# Design review: a minibinder against a bacterial DUF4274 domain-containing protein

The starting design is a helical minibinder of 63 residues: MTKDEALVQLKELIETGKATPQEIKELFRIILAAGDRAAIDALLKGIPSPRKRFRALVLLNEV

Its target is a bacterial DUF4274 domain-containing protein, possibly a single domain of it: MTNEELEQKEWEILQEFLETATPEEWHIYAAASNYDGNSQGIEWLINNPKIDKATALSIYWYMGAAWYVQFASEAEAIVSYDKETYKMLRLLEQRYTDGFYADYDIWYDPMHPEVGRANDYPKIPVKSPIPELMLKSVGTKVIDLYPEDYDEGIPFEVIVKIDALYDEFIRLNGPLR

The two are predicted to dock like this:
């Protein structure tokens, strides 16, 4: 099994879950995800108009919006291998502003000490400032982001399938060295 | 930070996914500077999630 086949099979398992998930489950996934390892799932959510606007806002901040204020353009971000994230942040700003996403009254506050990321880089130089709308708290329904039997925002029954896939890959290819 | 402190923190961060790749790599560097690759191998073998072991090994290979 190649690395590309592993990635495709993992995505198929995740996509099946995401396609049957609820707005609350999407929010949990977005909030508890490992953004280094789950880019396909996060991109799927960004392109899904049925997610709650608080979910879209949380993705914007968890993708590192506070870091990307230092870049004036896509071309400037590409020097640091951040081009795709820069594009996604601009897309989120546009879609969030345009009312692309749904509203189930889910709560998110970019300034909150536990879940907010707006203050992660207080001394960063600003070339592309954060739009005011992206700084505002939305919603009132607080979701339990770390329910029992979840890992990285993924339910245990899905994790078992993914773990079995990785065990098979390791069995066929040996440990990565 | 000591090698033993780095090992404890490394296990927690790999399992929770709440660390940047750079933070994980720096912890690997601390332990490798102490000459204890075997402790890294034992730590990774003890992580139940094969997906998390795989991601950590990719980062270790970049150090």
């Amino acid at each position: 099994m190649t690395n590309e086949e592993l990635e495709q099979k993992e995505w198929e398992i995740l996509q099946e879950f995401l396609e049957t998930a609820t707005p609350e489950e999407w929010h949990i996934y977005a909030a508890a995800s490992n953004y280094d390892g789950n880019s396909q799932g996060i991109e799927w959510l960004i392109n899904n108009p049925k997610i709650d606007k608080a979910t879209a806002l949380s993705i914007y901040w968890y993708m590192g919006a506070a870091w990307y204020v230092q870049f004036a353009s896509e071309a400037e971000a590409i020097v640091s291998y951040d081009k795709e994230t820069y594009k996604m942040l601009r897309l989120l700003e546009q879609r969030y502003t345009d009312g692309f996403y749904a509203d189930y009254d889910i709560w998110y506050d970019p300034m909150h000490p536990e879940v907010g990321r707006a203050n992660d880089y207080p001394k960063i130089p600003v070339k592309s400032p954060i739009p005011e709308l992206m700084l505002k708290s939305v919603g009132t329904k607080v979701i339990d982001l770390y329910p029992e039997d979840y890992d990285e925002g993924i339910p245990f029954e899905v994790i078992v399938k993914i773990d079995a896939l990785y065990d098979e890959f390791i069995r066929l290819n040996g440990p990565l060295r | 930070m000591t090698k033993d402190e780095a090992l404890v923190q490394l296990k927690e961060l790999i399992e929770t996914g709440k660390a940047t790749p750079q933070e994980i790599k720096e912890l690997f560097r601390i332990i490798l500077a102490a000459g204890d690759r075997a402790a890294i191998d034992a730590l990774l073998k003890g992580i139940p999630s094969p997906r998390k072991r795989f991601r950590a090994l990719v980062l270790l290979n970049e150090v």

All structures and binding outcomes here are computer predictions, not measurements.

The binder sits mainly on its helix 4. Its P50, F54, L57 and V58 cover a largely nonpolar surface around target Y166, F169 and L176, while its R51, K52 and R55 form salt bridges to an acidic target loop carrying D151 and E152. Binder N61 hydrogen-bonds to the backbone of target R177, and P21, in binder helix 2, rests on target D36. Every swap is in the binder and is made on the current lead, the best design so far.

## Helix 4 and its surroundings

Trial 1, K18R/K52L/L57F, is predicted to weaken binding. In the starting binder, loop residue K18 grazes target A31, A32 and Y146, K52 pairs with target D151, and L57 lies against target L176. Leucine cannot keep that salt bridge, but the variant has no reliable pose, and no single swap can be blamed.

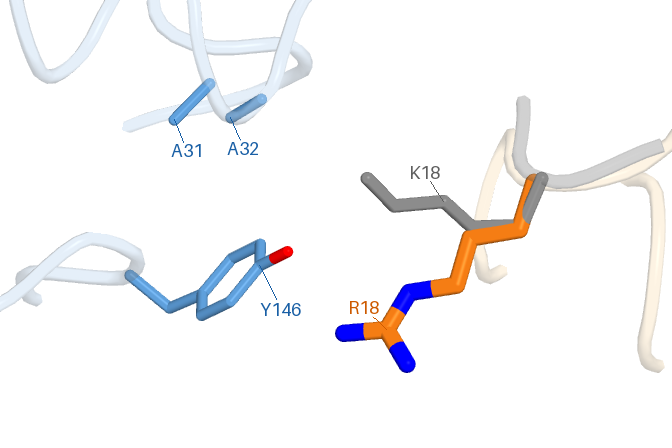
K18R overlaid on the earlier pose, with the old side chain gray, the new one orange, and target A31, A32 and Y146 blue. In every panel, a dashed line is a polar contact in that particular model; a bond that most other predictions lack is treated as absent in the text.

Trial 2, A19G/K45D, is predicted to strengthen binding and becomes the current lead. Neither loop position 19 nor helix 3 position 45 holds a steady target contact before or after, so contacts do not explain the gain. A more flexible loop or the reversed charge might contribute.

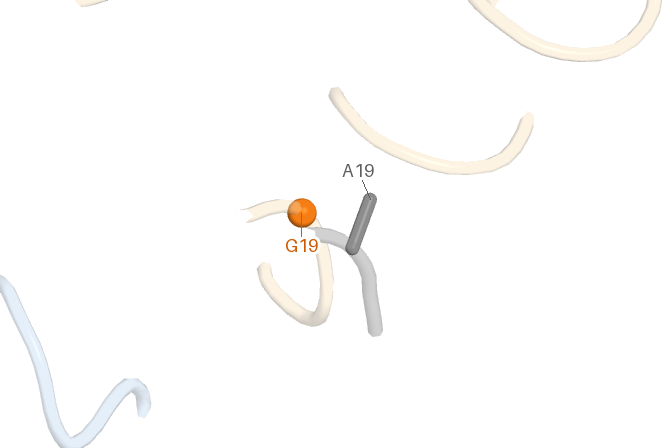
A19G, with no target residue near enough to draw.

In trial 3, R55F leaves predicted binding about the same and is not kept. This helix 4 position exchanges a salt bridge with target E152 for packing against target Y166. Binder K52 picks up E152, perhaps compensating, while binder R51 loses touch with target I162.

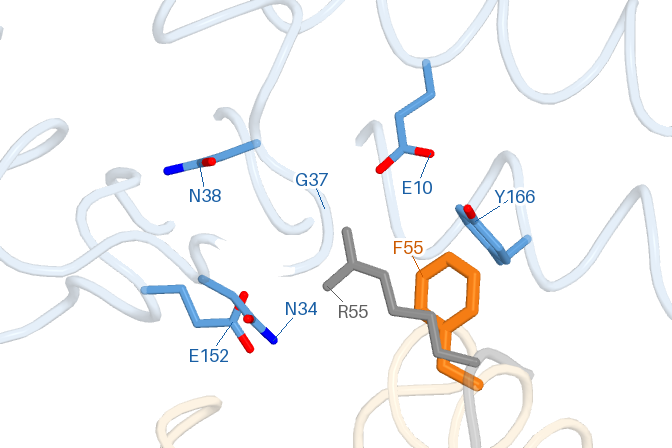
R55F among target residues including E10, E152 and Y166.

Trial 4 makes P50Y, which is predicted to weaken binding. The compact proline in helix 4 fits against target D163, Y166 and D167, whereas tyrosine meets target I170 instead. The binder shifts, gaining backbone hydrogen bonds to target Y35 and D36 but losing its links from K52 to target D151 and from N61 to target R177. The larger ring probably does not fit the original site.

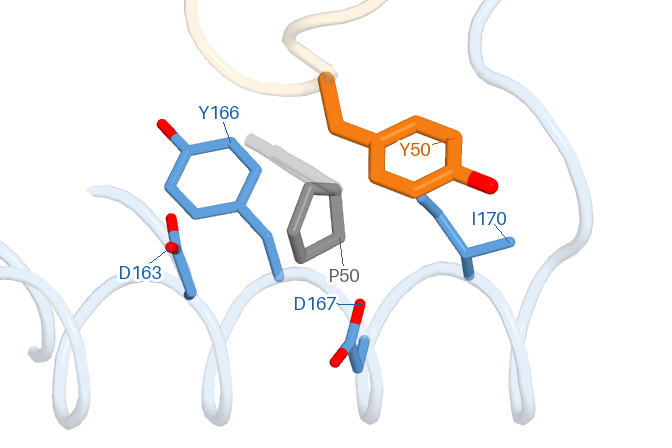
P50Y with target D163, Y166, D167 and I170.

K18H/N61G, in trial 5, is also predicted to weaken binding. Loop position 18 has no stable contact either way, while glycine at 61 gives up the hydrogen bond and packing with target R177. Glycine may also loosen helix 4, though the two swaps are not tested apart.

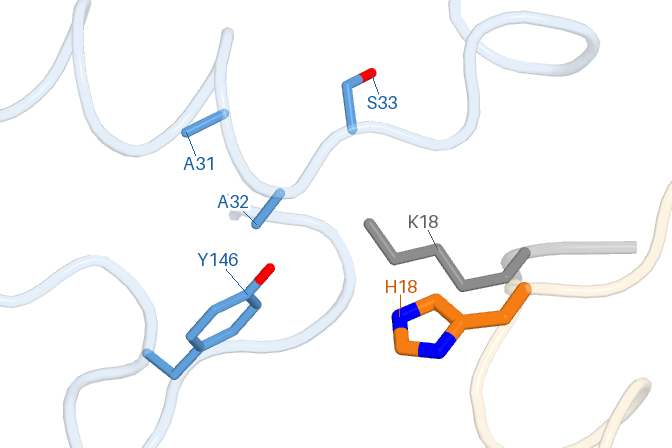
K18H near target A31, A32, S33 and Y146.

## The target's terminal arginine and acidic loop

In trial 6, L57E is predicted to strengthen binding, and it is carried forward. Glutamate keeps the leucine's contact with target L176 and adds packing and a salt bridge with target R177. Binder helix 3 joins in, with D41 and D45 pairing with that arginine and L44 resting against it, although binder N61 loses its hydrogen bond there. Surrounding a positive side chain with carboxylates is the likely benefit.

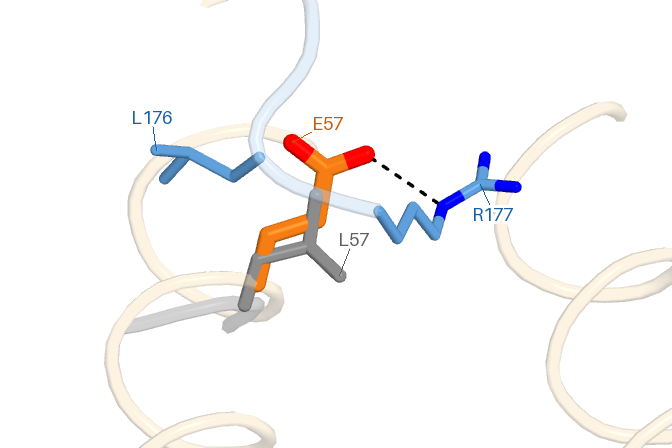
L57E beside target L176 and R177.

Trial 7, I24V, makes no appreciable difference to predicted binding, so the current lead stands. Neither side chain at this helix 2 position steadily touches the target.

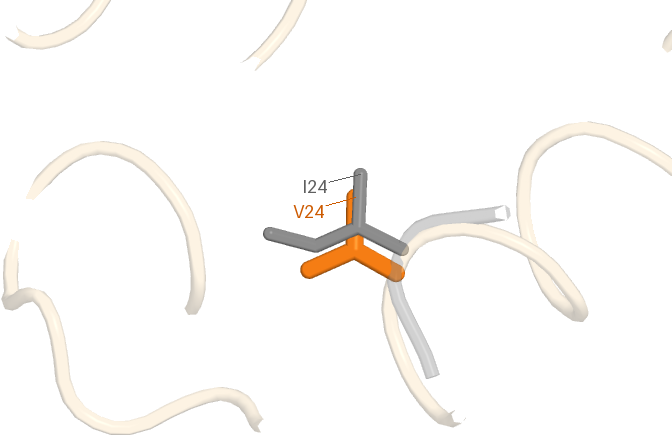
I24V, with no target residue within drawing distance.

Trial 8 combines L44V/P50N/R51M and is predicted to weaken binding sharply. Valine no longer reaches target R177, and asparagine abandons the proline's site on target D163, Y166 and D167. Binder R51 pairs with target D151 and E152 and lies against target I162 and Y166, whereas methionine only brushes E152. The binder moves, making new backbone bonds to target Y35 and D36 while its K52 loses target D151. With several anchors gone together, the cost cannot be divided among the swaps.

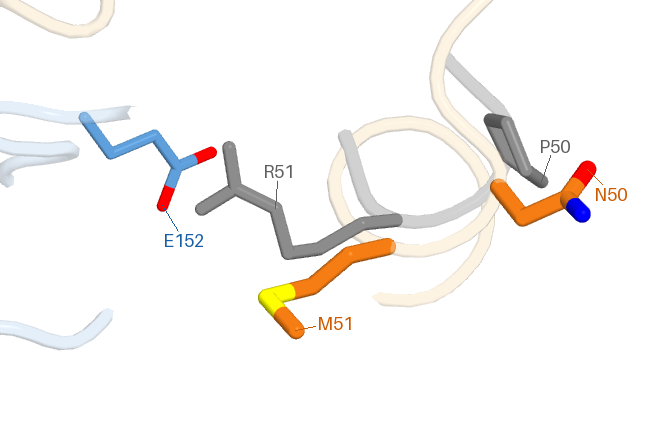
R51M and P50N near target E152, with the old binder overlaid on the new pose.

With T16K in trial 9, predicted binding is essentially unchanged, and the swap is left out. Both side chains at this helix 1 position only skim target E152, so the added positive charge finds no salt bridge.

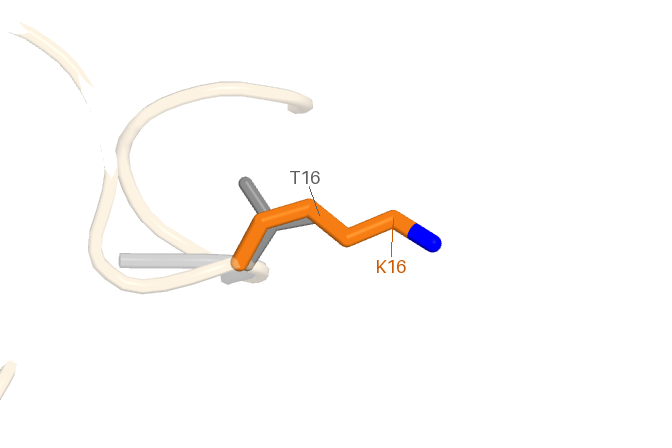
T16K, with no target residue close enough to show.

Trial 10, S49Y/R51M/R55H, is predicted to weaken binding greatly. Loop position 49 trades a hydrogen bond to target D163 for packing on target I159. Binder M51 still touches target I162 and Y166 and makes a backbone hydrogen bond to D163, while binder H55 hydrogen-bonds to target Y166. However, both arginines' salt bridges to the acidic loop disappear, and binder F54 leaves target L6. Since R55F alone is tolerated, the changes at 49 and 51, or the combined loss of charge, are likelier causes.

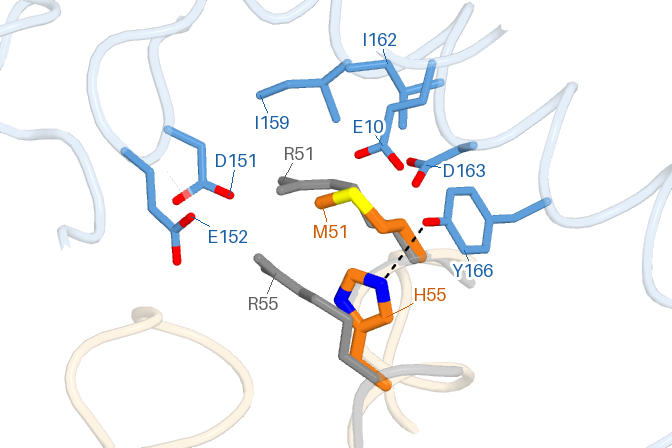
R51M and R55H with target residues including D151, E152, D163 and Y166.

## The nonpolar patch and its charged edges

T20Y/D41E/F54W, trial 11, leaves predicted binding roughly level and is not adopted. Loop position 20 moves its glancing contact from target D36 to Y62. Binder E41 keeps the salt bridge to target R177 and adds a backbone hydrogen bond. Tryptophan at 54 covers target Y166, F169, I170 and L176 as phenylalanine does, but misses L6. The patch appears to accept a larger aromatic ring, at least in this combination.

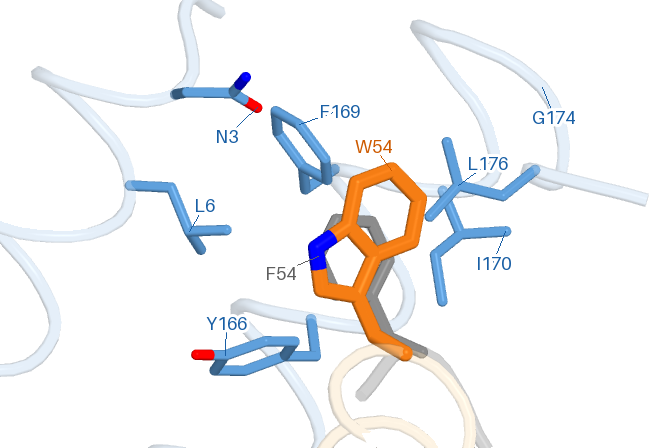
F54W with target residues including L6, Y166, F169, I170 and L176.

In trial 12, P50H is predicted to weaken binding. Of the proline's packing against target D163, Y166 and D167, only a faint touch on D167 remains. As with tyrosine and asparagine, the replacement leaves this site, suggesting that proline's shape or rigidity matters.

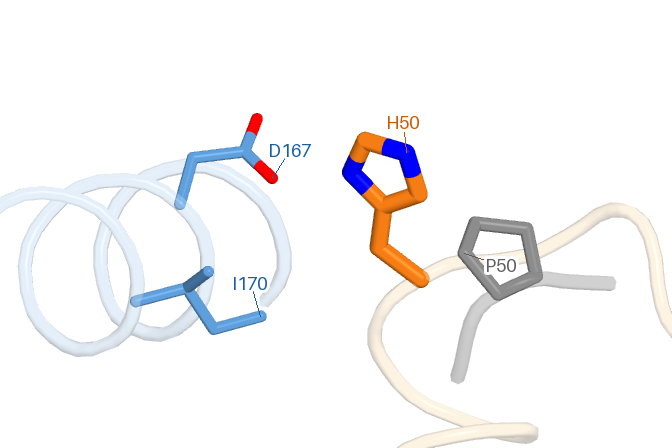
P50H near target D167 and I170, with the old binder overlaid on the new pose.

Trial 13 makes L44W, predicted to weaken binding. Tryptophan in helix 3 still touches target R177, but binder D45 loses its salt bridge to that residue, and binder N61 loses a hydrogen bond to the backbone of target L176. The added bulk may disturb the arrangement around the arginine.

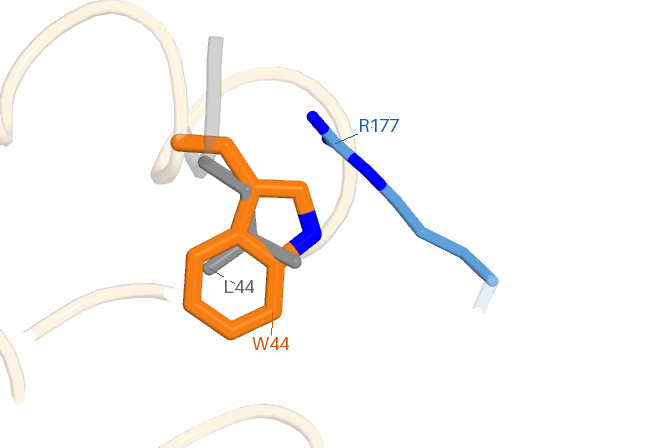
L44W beside target R177.

E57R, in trial 14, is predicted to weaken binding as well. Contact with target L176 survives, but target R177 loses its interactions with binder positions 41, 44, 45 and 57. Repulsion between the arginines is a plausible cause, consistent with the gain from placing an acid here.

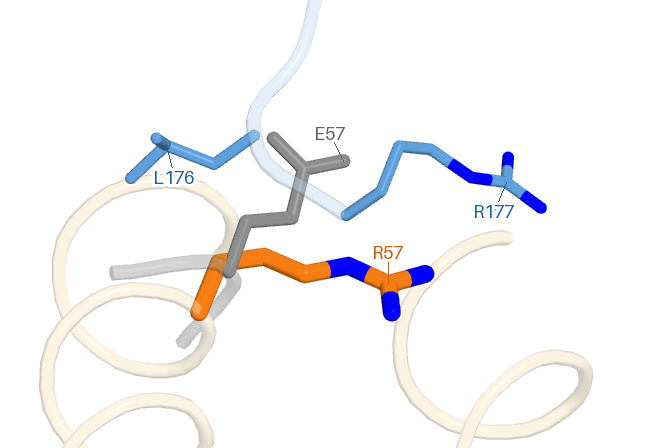
E57R with target L176 and R177.

Trial 15, K52N, is predicted to weaken binding severely. A hydrogen bond to target E152 replaces the salt bridge to target D151. The pose shifts, separating binder R51 from target I162 and breaking the bridge between binder R55 and target E152. This single swap suggests that the lysine helps position all of helix 4.

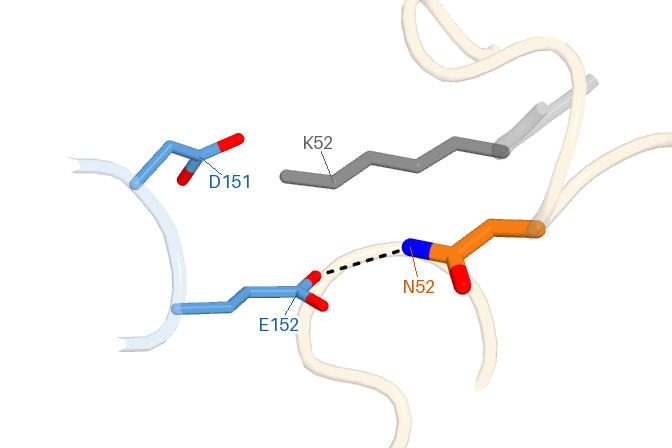
K52N beside target D151 and E152.

In trial 16, F54Y/R55K/N61S is predicted to strengthen binding, and all three swaps enter the current lead. Tyrosine keeps the ring on target Y166, F169, I170 and L176, exchanging contact with target L6 for a hydrogen bond to target N3. Lysine at 55 gives up target E152 and only grazes target E10 and Y166, while serine at 61 drops the bond to target L176. Binder K52 now also pairs with target E152, and binder V58 settles on target L176. The tyrosine hydroxyl may help, but no variant isolates it.

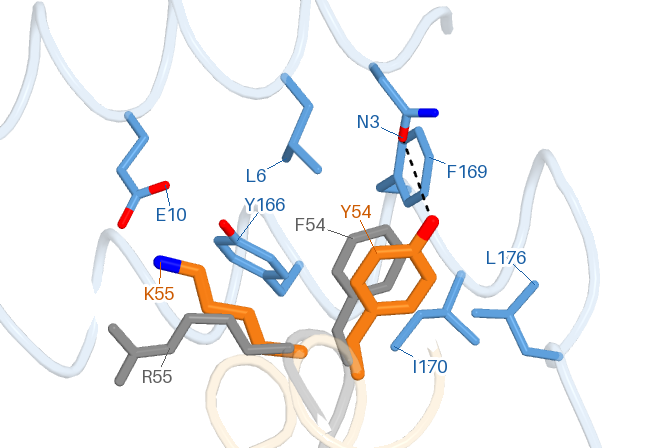
F54Y and R55K with target residues including N3, E10, Y166 and F169.

## Helix 2 and the flanking salt bridges

Trial 17, P21Y, is predicted to strengthen binding and is kept. Tyrosine rests on target D36 as proline does and adds a backbone hydrogen bond to it. In the adjoining binder loop, K18 now lies against target Y146 and G19 makes a backbone hydrogen bond to target N34. Proline lacks an amide hydrogen and restricts the backbone, so its removal may matter as much as the new ring.

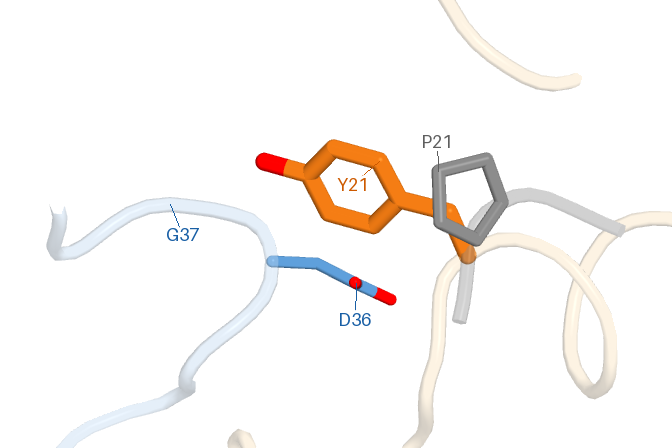
P21Y beside target D36 and G37.

D45E, in trial 18, is predicted to weaken binding. Either acid forms a salt bridge with target R177, and the variant even adds contacts from binder Y21 to target G37 and from binder E57 to the backbone of target L176. The contacts do not account for the loss.

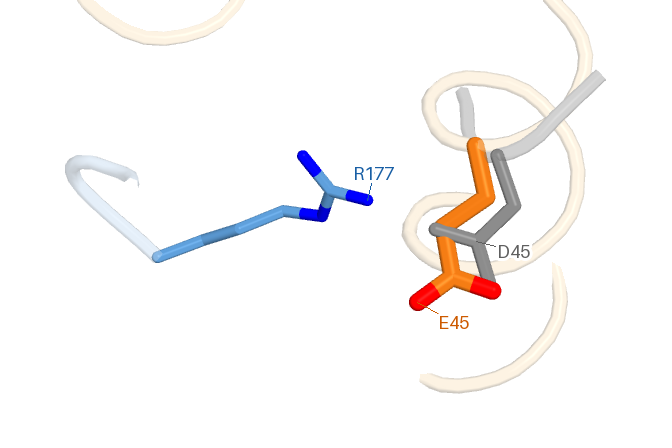
D45E with target R177.

Trial 19, R51K, leaves predicted binding about where it is, and the current lead keeps arginine. Lysine stays against target Y166, loses target I162, and moves its salt bridge from target E152 to E10. Binder K55 also gains packing on target Y166. Either long, positive side chain seems able to find an acidic partner here.

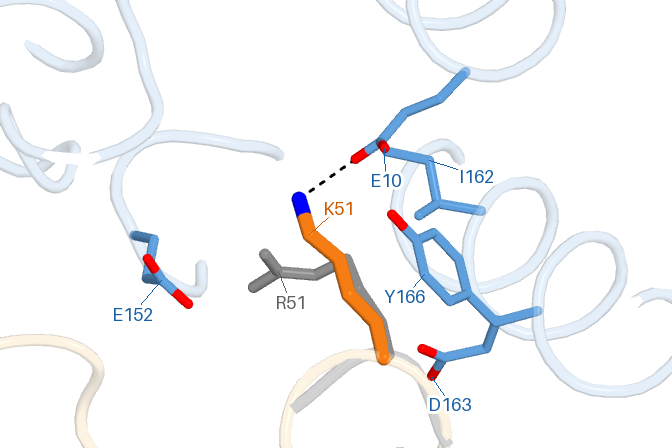
R51K among target E10, E152, I162, D163 and Y166.

## The whole interface

The best design of the series comes from trial 17 and carries A19G/P21Y/K45D/F54Y/R55K/L57E/N61S. It has a confidently modelled interface and is predicted to bind far better than the start.

Its sequence is: MTKDEALVQLKELIETGKGTYQEIKELFRIILAAGDRAAIDALLDGIPSPRKRYKAEVLLSEV

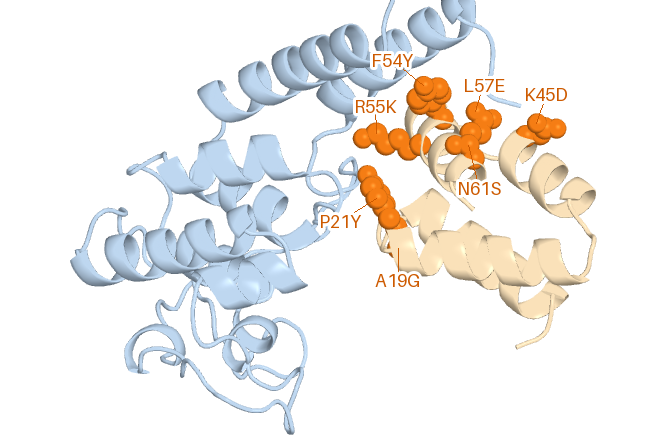
The final complex, with the target pale blue, the binder pale orange and side chains that differ from the start as orange spheres.

The predictions favor a binder whose helix 4 carries the interface. It should have proline at 50 against target D163, Y166 and D167, and an aromatic ring at 54 over target Y166, F169, I170 and L176, where tyrosine can also reach target N3. Lysine at 52 suits target D151 and E152, supported by arginine or lysine at 51. Binder position 55 is more forgiving, although its lysine pairs with target E10 in the final model.

Around target R177, the models prefer glutamate at binder position 57, an acid at 41, aspartate at 45 and leucine at 44. Near target N34 and D36, they favor tyrosine over proline at binder position 21, with the preceding loop making backbone hydrogen bonds. The changes to avoid in the binder are replacing P50, removing the charge at 52, placing a positive charge at 57, and enlarging the side chains at 44 or 45.